# Design review: a minibinder for a MerR family regulator

The surface covered by the starting binder lay on a MerR family transcriptional regulator from Limosilactobacillus. It ran from a loop near the N-terminus, across a central helix, to a helix and strand near the C-terminus, mixing hydrophobic patches with charged side chains. The binder was a helical protein of 94 residues.

Target sequence: MESLTQRFRRLFVNSNLRISMTELAKETGVSPRQIRYWERKGYIHSDQDAENANHRFGLVTVCRVITIKYFLDQGYTLAKAVEHEQQHRLTMKIFRQFLADRIENIQQVDSSSGEVDLGPLDDDPTQEVCALIKDGQTSIHLRPRRQ

Starting binder: SREEMRRFLRRIVDEGVREIRRRYPDVSDSDIQVAVGFILLFLFDEDGEPILDEALRSLGLNFGEFVEKLSSVSWRVRLDTLNAVLRLIKEFRR

All structures and binding outcomes here came from computation, not experiment. Each candidate carried mutations in the binder and was compared with the baseline, the best design up to that point.

## 1. Glu49Val/Leu79Tyr

Binder Glu49 formed a salt bridge with target Arg18, hydrogen-bonded to the Leu59 backbone and lay against Val60. Binder Leu79 touched target Ile106. Predicted binding was weaker, and no reliable pose emerged. Valine cannot make glutamate's polar bonds, but the bulkier tyrosine may also have contributed.

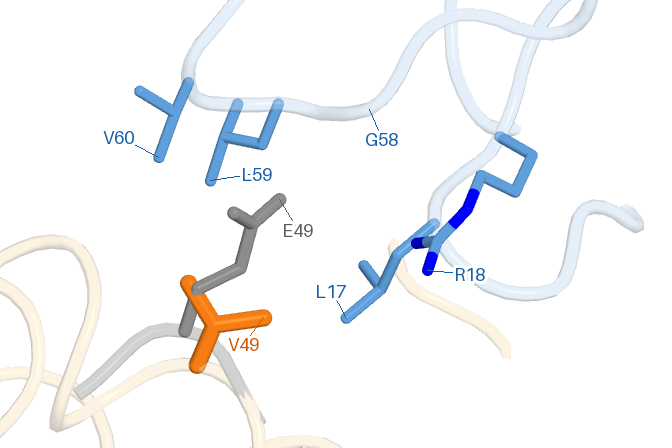
Glu49Val near target Arg18, Leu59 and Val60, with the old side chain gray, the new one orange and target residues blue. Each close-up shows one of several predicted models, with close polar atoms joined by dashes; a bond that most other predictions lack is treated as absent in the text.

## 2. Glu46Gln/Glu49Ile/Leu52Ala

Binder Glu46 paired with target Arg64 and touched Val60, Glu49 paired with target Arg18, and Leu52 rested on target Leu17. The candidate scored below the baseline. Its placement was uncertain, though removing acids that faced arginines, along with some hydrophobic surface, plausibly explained the loss.

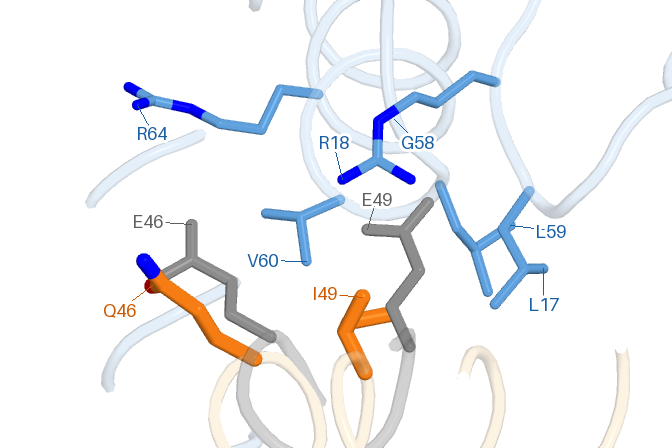
Glu49Ile and Glu46Gln near target Arg18, Val60 and Arg64.

## 3. Leu86Glu

Binder Leu86, in the last helix, sat against target Ile103. Predicted affinity was far lower, with no dependable pose. Burying a carboxylate against a hydrophobic side chain probably cost too much in lost hydration.

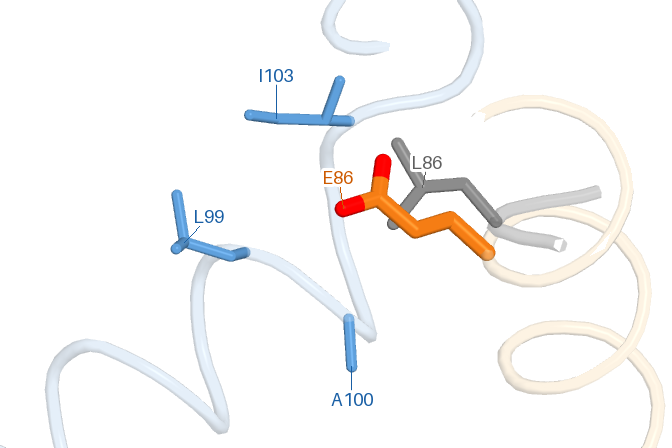
Leu86Glu laid onto the earlier design's pose, beside target Leu99, Ala100 and Ile103.

## 4. Leu41Met/Asn83His

Binder Leu41 touched target Leu59. Binder Asn83 lay against target Asn105 and Ile106, hydrogen-bonding to the former and to the backbone of the latter. The modelled interface deteriorated, and the binder could not be placed with confidence. Histidine may have failed to reproduce the amide's bonding geometry, but methionine's effect was not separated.

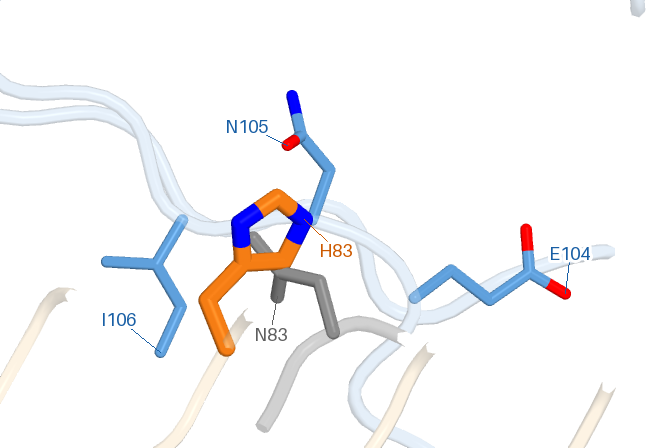
Asn83His beside target Glu104, Asn105 and Ile106.

## 5. Asp31Ser/Ser71Glu/Leu86Phe

Binder Asp31 and Ser71 had no steady target contacts, while Leu86 touched target Ile103. The result was a predicted gain, and this became the baseline.

Phe86 reached target Leu99 and Ala100 as well as Ile103, while binder Ser31 and Glu71 stayed clear. Elsewhere, binder Asn62 engaged target Val13, Phe63 met target Phe8, and Glu46 left target Val60. Fuller hydrophobic coverage by the ring was a plausible cause, though it was not isolated.

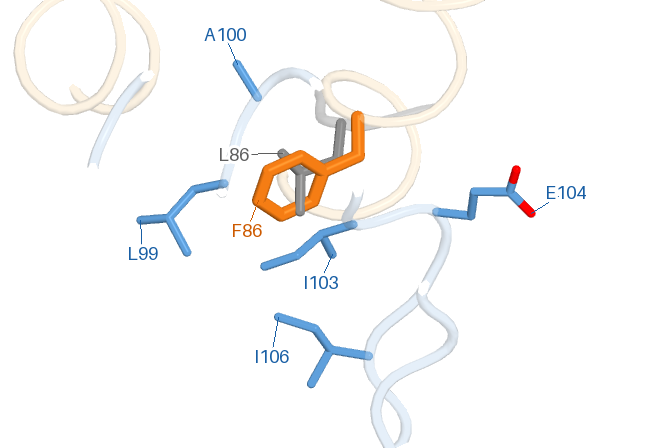
Leu86Phe against target Leu99, Ala100 and Ile103.

## 6. Arg2Lys/Leu56Ala

Binder Arg2 made no lasting target contact, and Leu56 leaned on target Leu17. Predicted binding was much stronger, so both mutations were carried forward.

Ala56 still touched target Leu17, and Lys2 remained off the interface. Binder Asp53 gained a salt bridge with target Arg18, while Phe63 traded packing on target Phe12 for Thr5 and Leu59. The smaller alanine may have let the surfaces settle together, although neither mutation was tested alone.

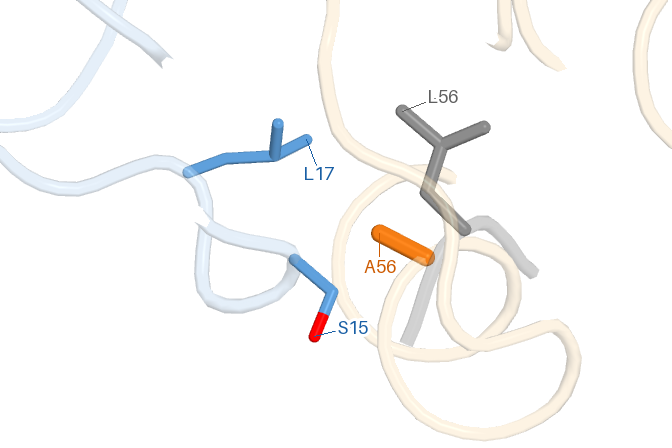
Leu56Ala beside target Ser15 and Leu17.

## 7. Phe86Tyr/Arg93Leu

In this baseline, binder Phe86 covered target Ala100 and Ile103, and Arg93 formed a salt bridge with target Asp101. The candidate scored far below it.

The pose shifted, putting Tyr86 against target Leu99, Ile103 and Ile106, while Leu93 only grazed target Asp101. Binder Asn62 and Phe63 also lost contacts near the target's N-terminus. Either the missing charge pair or a hydroxyl in a hydrophobic patch could have been responsible.

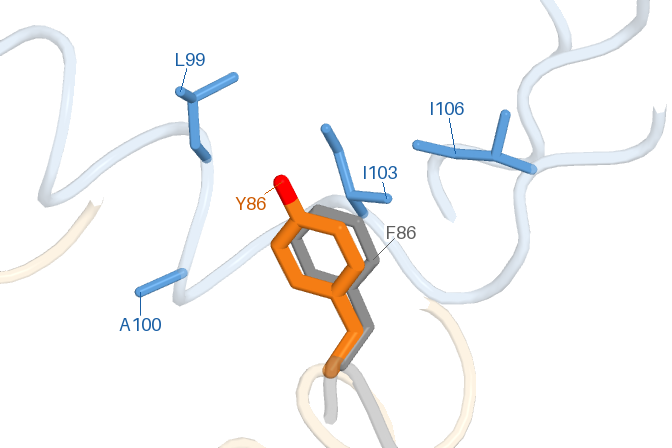
Phe86Tyr among target Leu99, Ala100, Ile103 and Ile106.

## 8. Glu46Arg/Leu52Tyr/Asp53Tyr

Binder Glu46 and Asp53 paired with target Arg64 and Arg18 respectively, and Leu52 touched target Leu17. A large predicted loss followed. Tyr52 kept its contact, but Arg46 merely brushed target His45 and Val60, and Tyr53 scarcely reached target Arg18. Losing the salt bridges, with added positive charge near a basic surface, was the likely cause.

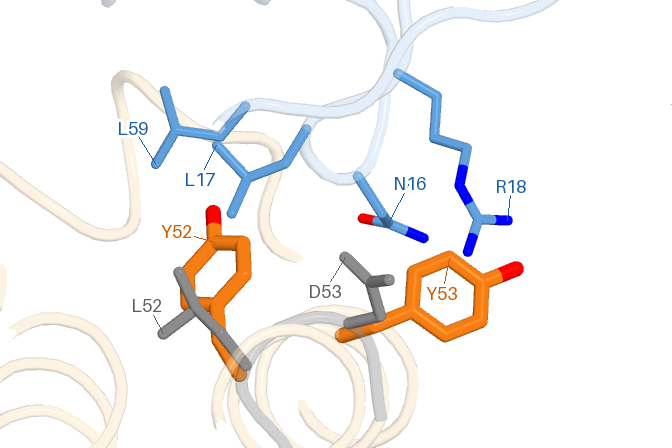
Asp53Tyr and Leu52Tyr near target Leu17, Arg18 and Leu59.

## 9. Ala56Leu/Asn62Phe/Asn83Gly

Binder Ala56 touched target Leu17. Binder Asn62 lay against target Val13 and Asn14 and bonded to the Val13 backbone, while Asn83 bonded to target Asn105 and Ile106. Predicted affinity was much lower, and no trustworthy pose was found. Neither phenylalanine nor glycine offers side-chain hydrogen bonds, and glycine can destabilize a helix, but the restored leucine could also have mattered.

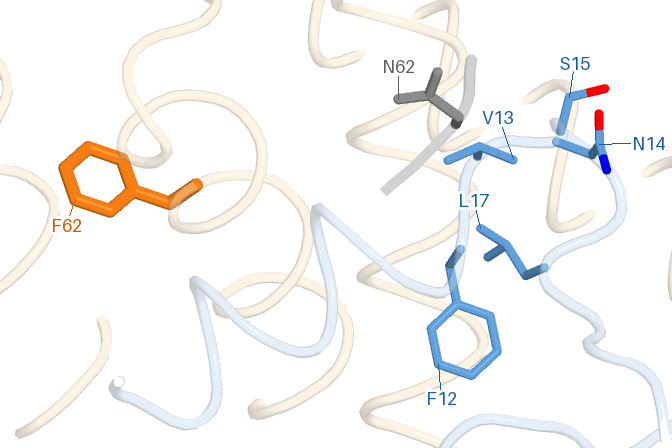
Asn62Phe laid onto the earlier design's pose, near target Val13, Asn14 and Ser15.

## 10. Arg93Glu

Binder Arg93, near the chain's end, paired with target Asp101. The modelled interface deteriorated sharply. Glu93 sat close to that same aspartate, so attraction had presumably become repulsion.

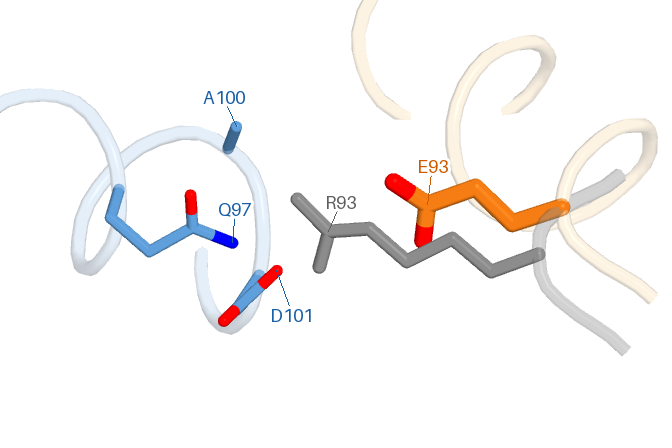
Arg93Glu near target Gln97, Ala100 and Asp101.

## 11. Leu41Arg/Asp45Ser/Leu61Arg

Binder Leu41 skimmed target Val60, and Leu61 skimmed target Asn14, Ser15 and Leu17. Binder Asp45 lay against target Arg96 in a salt bridge. Predicted binding was far weaker, and the pose was unresolved. Adding arginines while removing an acid probably suited this arginine-rich surface poorly.

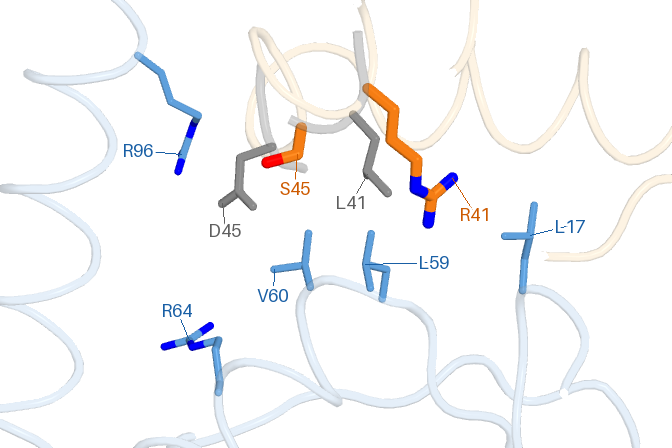
Asp45Ser and Leu41Arg near target Val60, Arg64 and Arg96.

## 12. Phe86Met

The ring of binder Phe86 rested on target Ala100 and Ile103. This candidate scored well below the baseline, a large drop for a conservative mutation. Met86 touched only Ile103, and new contacts from binder Asp45 and Phe63 did not compensate. Hydrophobicity alone seemed insufficient here, with a broad, rigid ring perhaps fitting better than a flexible chain.

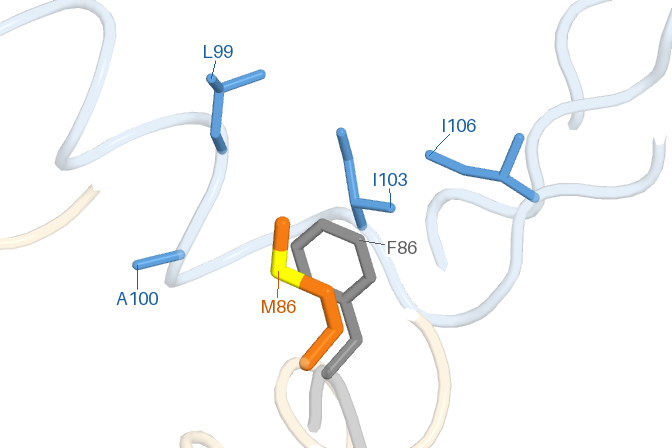
Phe86Met beside target Leu99, Ala100 and Ile103.

## 13. Asp45Tyr

Binder Asp45, in a loop, formed a salt bridge with target Arg96. Predicted affinity was lower. Tyr45 lay against target Arg96 and Val60, and binder Phe63 lost its backbone hydrogen bond to target Phe12. The added packing apparently fell short of replacing the charge pair.

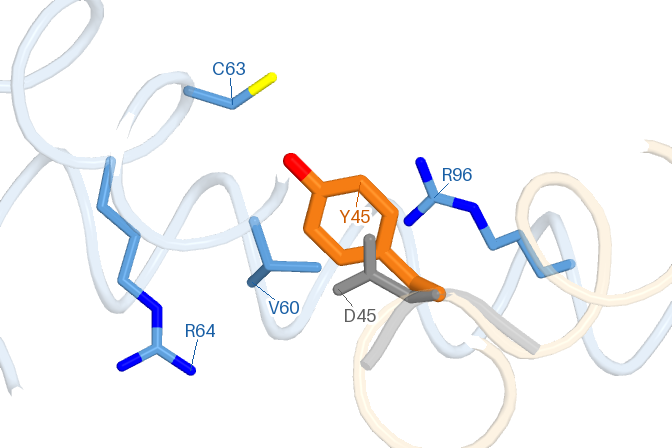
Asp45Tyr near target Val60, Arg64 and Arg96.

## 14. Phe42Tyr/Asn83Val

Binder Phe42 touched target Leu99 and bonded through its backbone to target Arg96. Binder Asn83 bonded to target Asn105 and Ile106. The predicted loss was large.

Val83 kept only its packing on target Ile106. Tyr42 retained the backbone bond but moved from target Leu99 onto Arg96. Binder Leu43 also left target Leu99, and Asp45 switched from target Arg96 to Arg64. Both lost hydrogen bonds and lost hydrophobic cover may have counted.

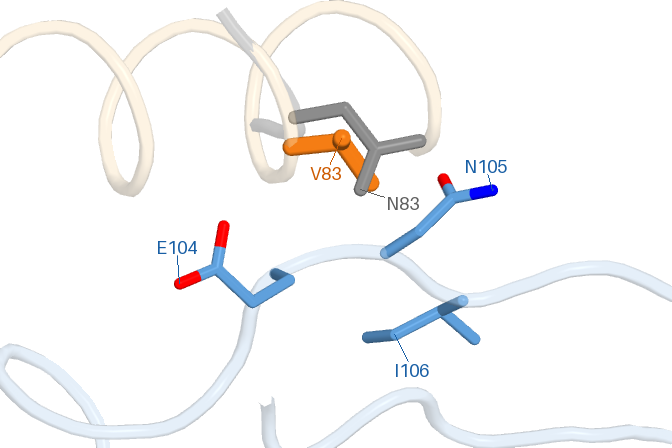
Asn83Val beside target Glu104, Asn105 and Ile106.

## 15. Asn62Ser

Binder Asn62 bonded to the backbone of target Val13 and nestled against Val13 and Asn14. Predicted binding was much weaker. Ser62 preserved the bond but not the packing, and neighboring Phe63 lost target Thr5 and its backbone bond to target Phe12. Asparagine's extra reach probably helped seat this whole segment.

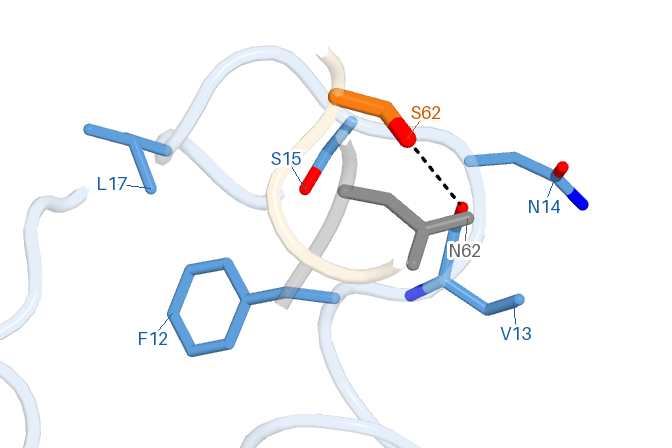
Asn62Ser near target Phe12, Val13 and Asn14.

## 16. Leu43Ile/Leu52Phe

Binder Leu43 and Leu52 rested on target Leu99 and Leu17 respectively. The modelled interface deteriorated greatly. Ile43 left target Leu99 and only grazed Arg96 and Ala100, whereas Phe52 touched both target Leu17 and Leu59. Isoleucine's different branching may have spoiled the fit, or the ring may have crowded its neighbors.

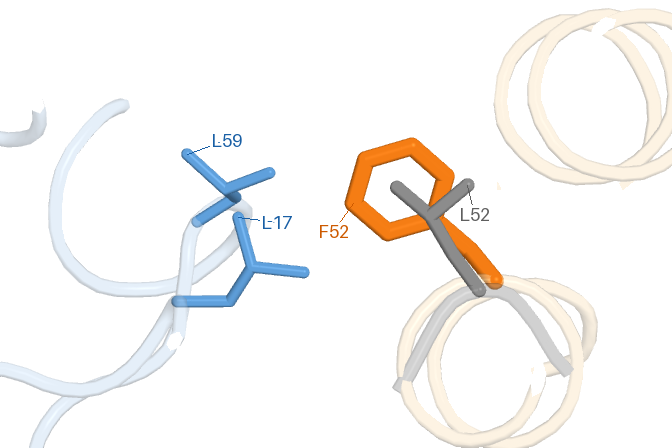
Leu52Phe against target Leu17 and Leu59.

## 17. Asp53Tyr

Binder Asp53 paired with target Arg18. With only this position changed, predicted affinity was far lower. Tyr53 lay against target Leu17 and Arg18, but the charge pair was gone, as was that between binder Asp45 and target Arg96. This suggested that Asp53Tyr could explain much of the loss in candidate 8.

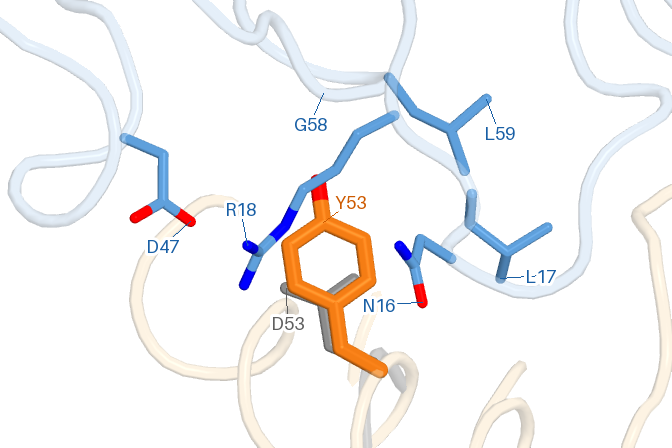
Asp53Tyr near target Asn16, Leu17 and Arg18.

## 18. Glu68Asp

Binder Glu68, in the fourth helix, had no stable contact with the target. The candidate scored above the baseline and replaced it. Asp68 formed a salt bridge with target Arg9, which also gained a hydrogen bond to the backbone of binder Gly64. The shorter side chain probably held the same charge in a more useful place.

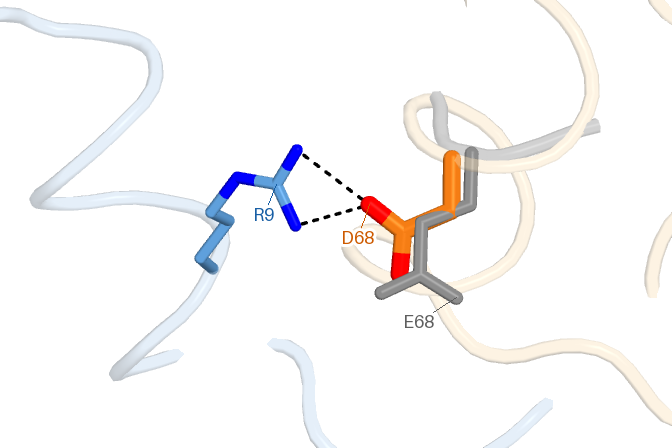
Glu68Asp beside target Arg9.

## What the target wants from a binder

Candidate 18 was the best design, combining Arg2Lys, Asp31Ser, Leu56Ala, Glu68Asp, Ser71Glu and Leu86Phe. It scored far above the start, with a confidently modelled interface.

Final binder: SKEEMRRFLRRIVDEGVREIRRRYPDVSDSSIQVAVGFILLFLFDEDGEPILDEAARSLGLNFGEFVDKLESVSWRVRLDTLNAVFRLIKEFRR

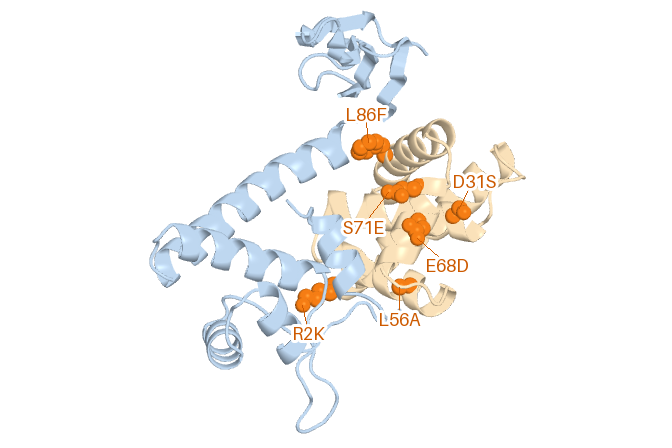
The final complex, with the target pale blue, the binder pale orange and side chains differing from the start as orange spheres.

The predictions favored matched charges: binder Asp45, Asp53 and Asp68 facing target Arg96, Arg18 and Arg9, and binder Arg93 facing target Asp101. Binder Glu46, opposite target Arg64, and Glu49, bonding to the target backbone at Leu59 and Val60, also appeared worth keeping, though neither was tested alone.

They also favored close hydrophobic fit, most clearly binder Phe86 on target Ile103. Mutations made in combination gave weaker support for binder Phe42 and Leu43 on target Leu99, and Leu52 and a small Ala56 on target Leu17. Binder Asn62 suited the target loop at Val13, beside Phe63, which was never mutated but lay against the target's first helix. Every candidate that replaced binder Asn83, bonded to the target strand at Asn105 and Ile106, scored lower, although each carried other mutations.

The predictions argued against reversing paired charges, trading salt bridges for aromatic bulk, shortening binder Asn62, or putting a charged or flexible side chain at binder position 86.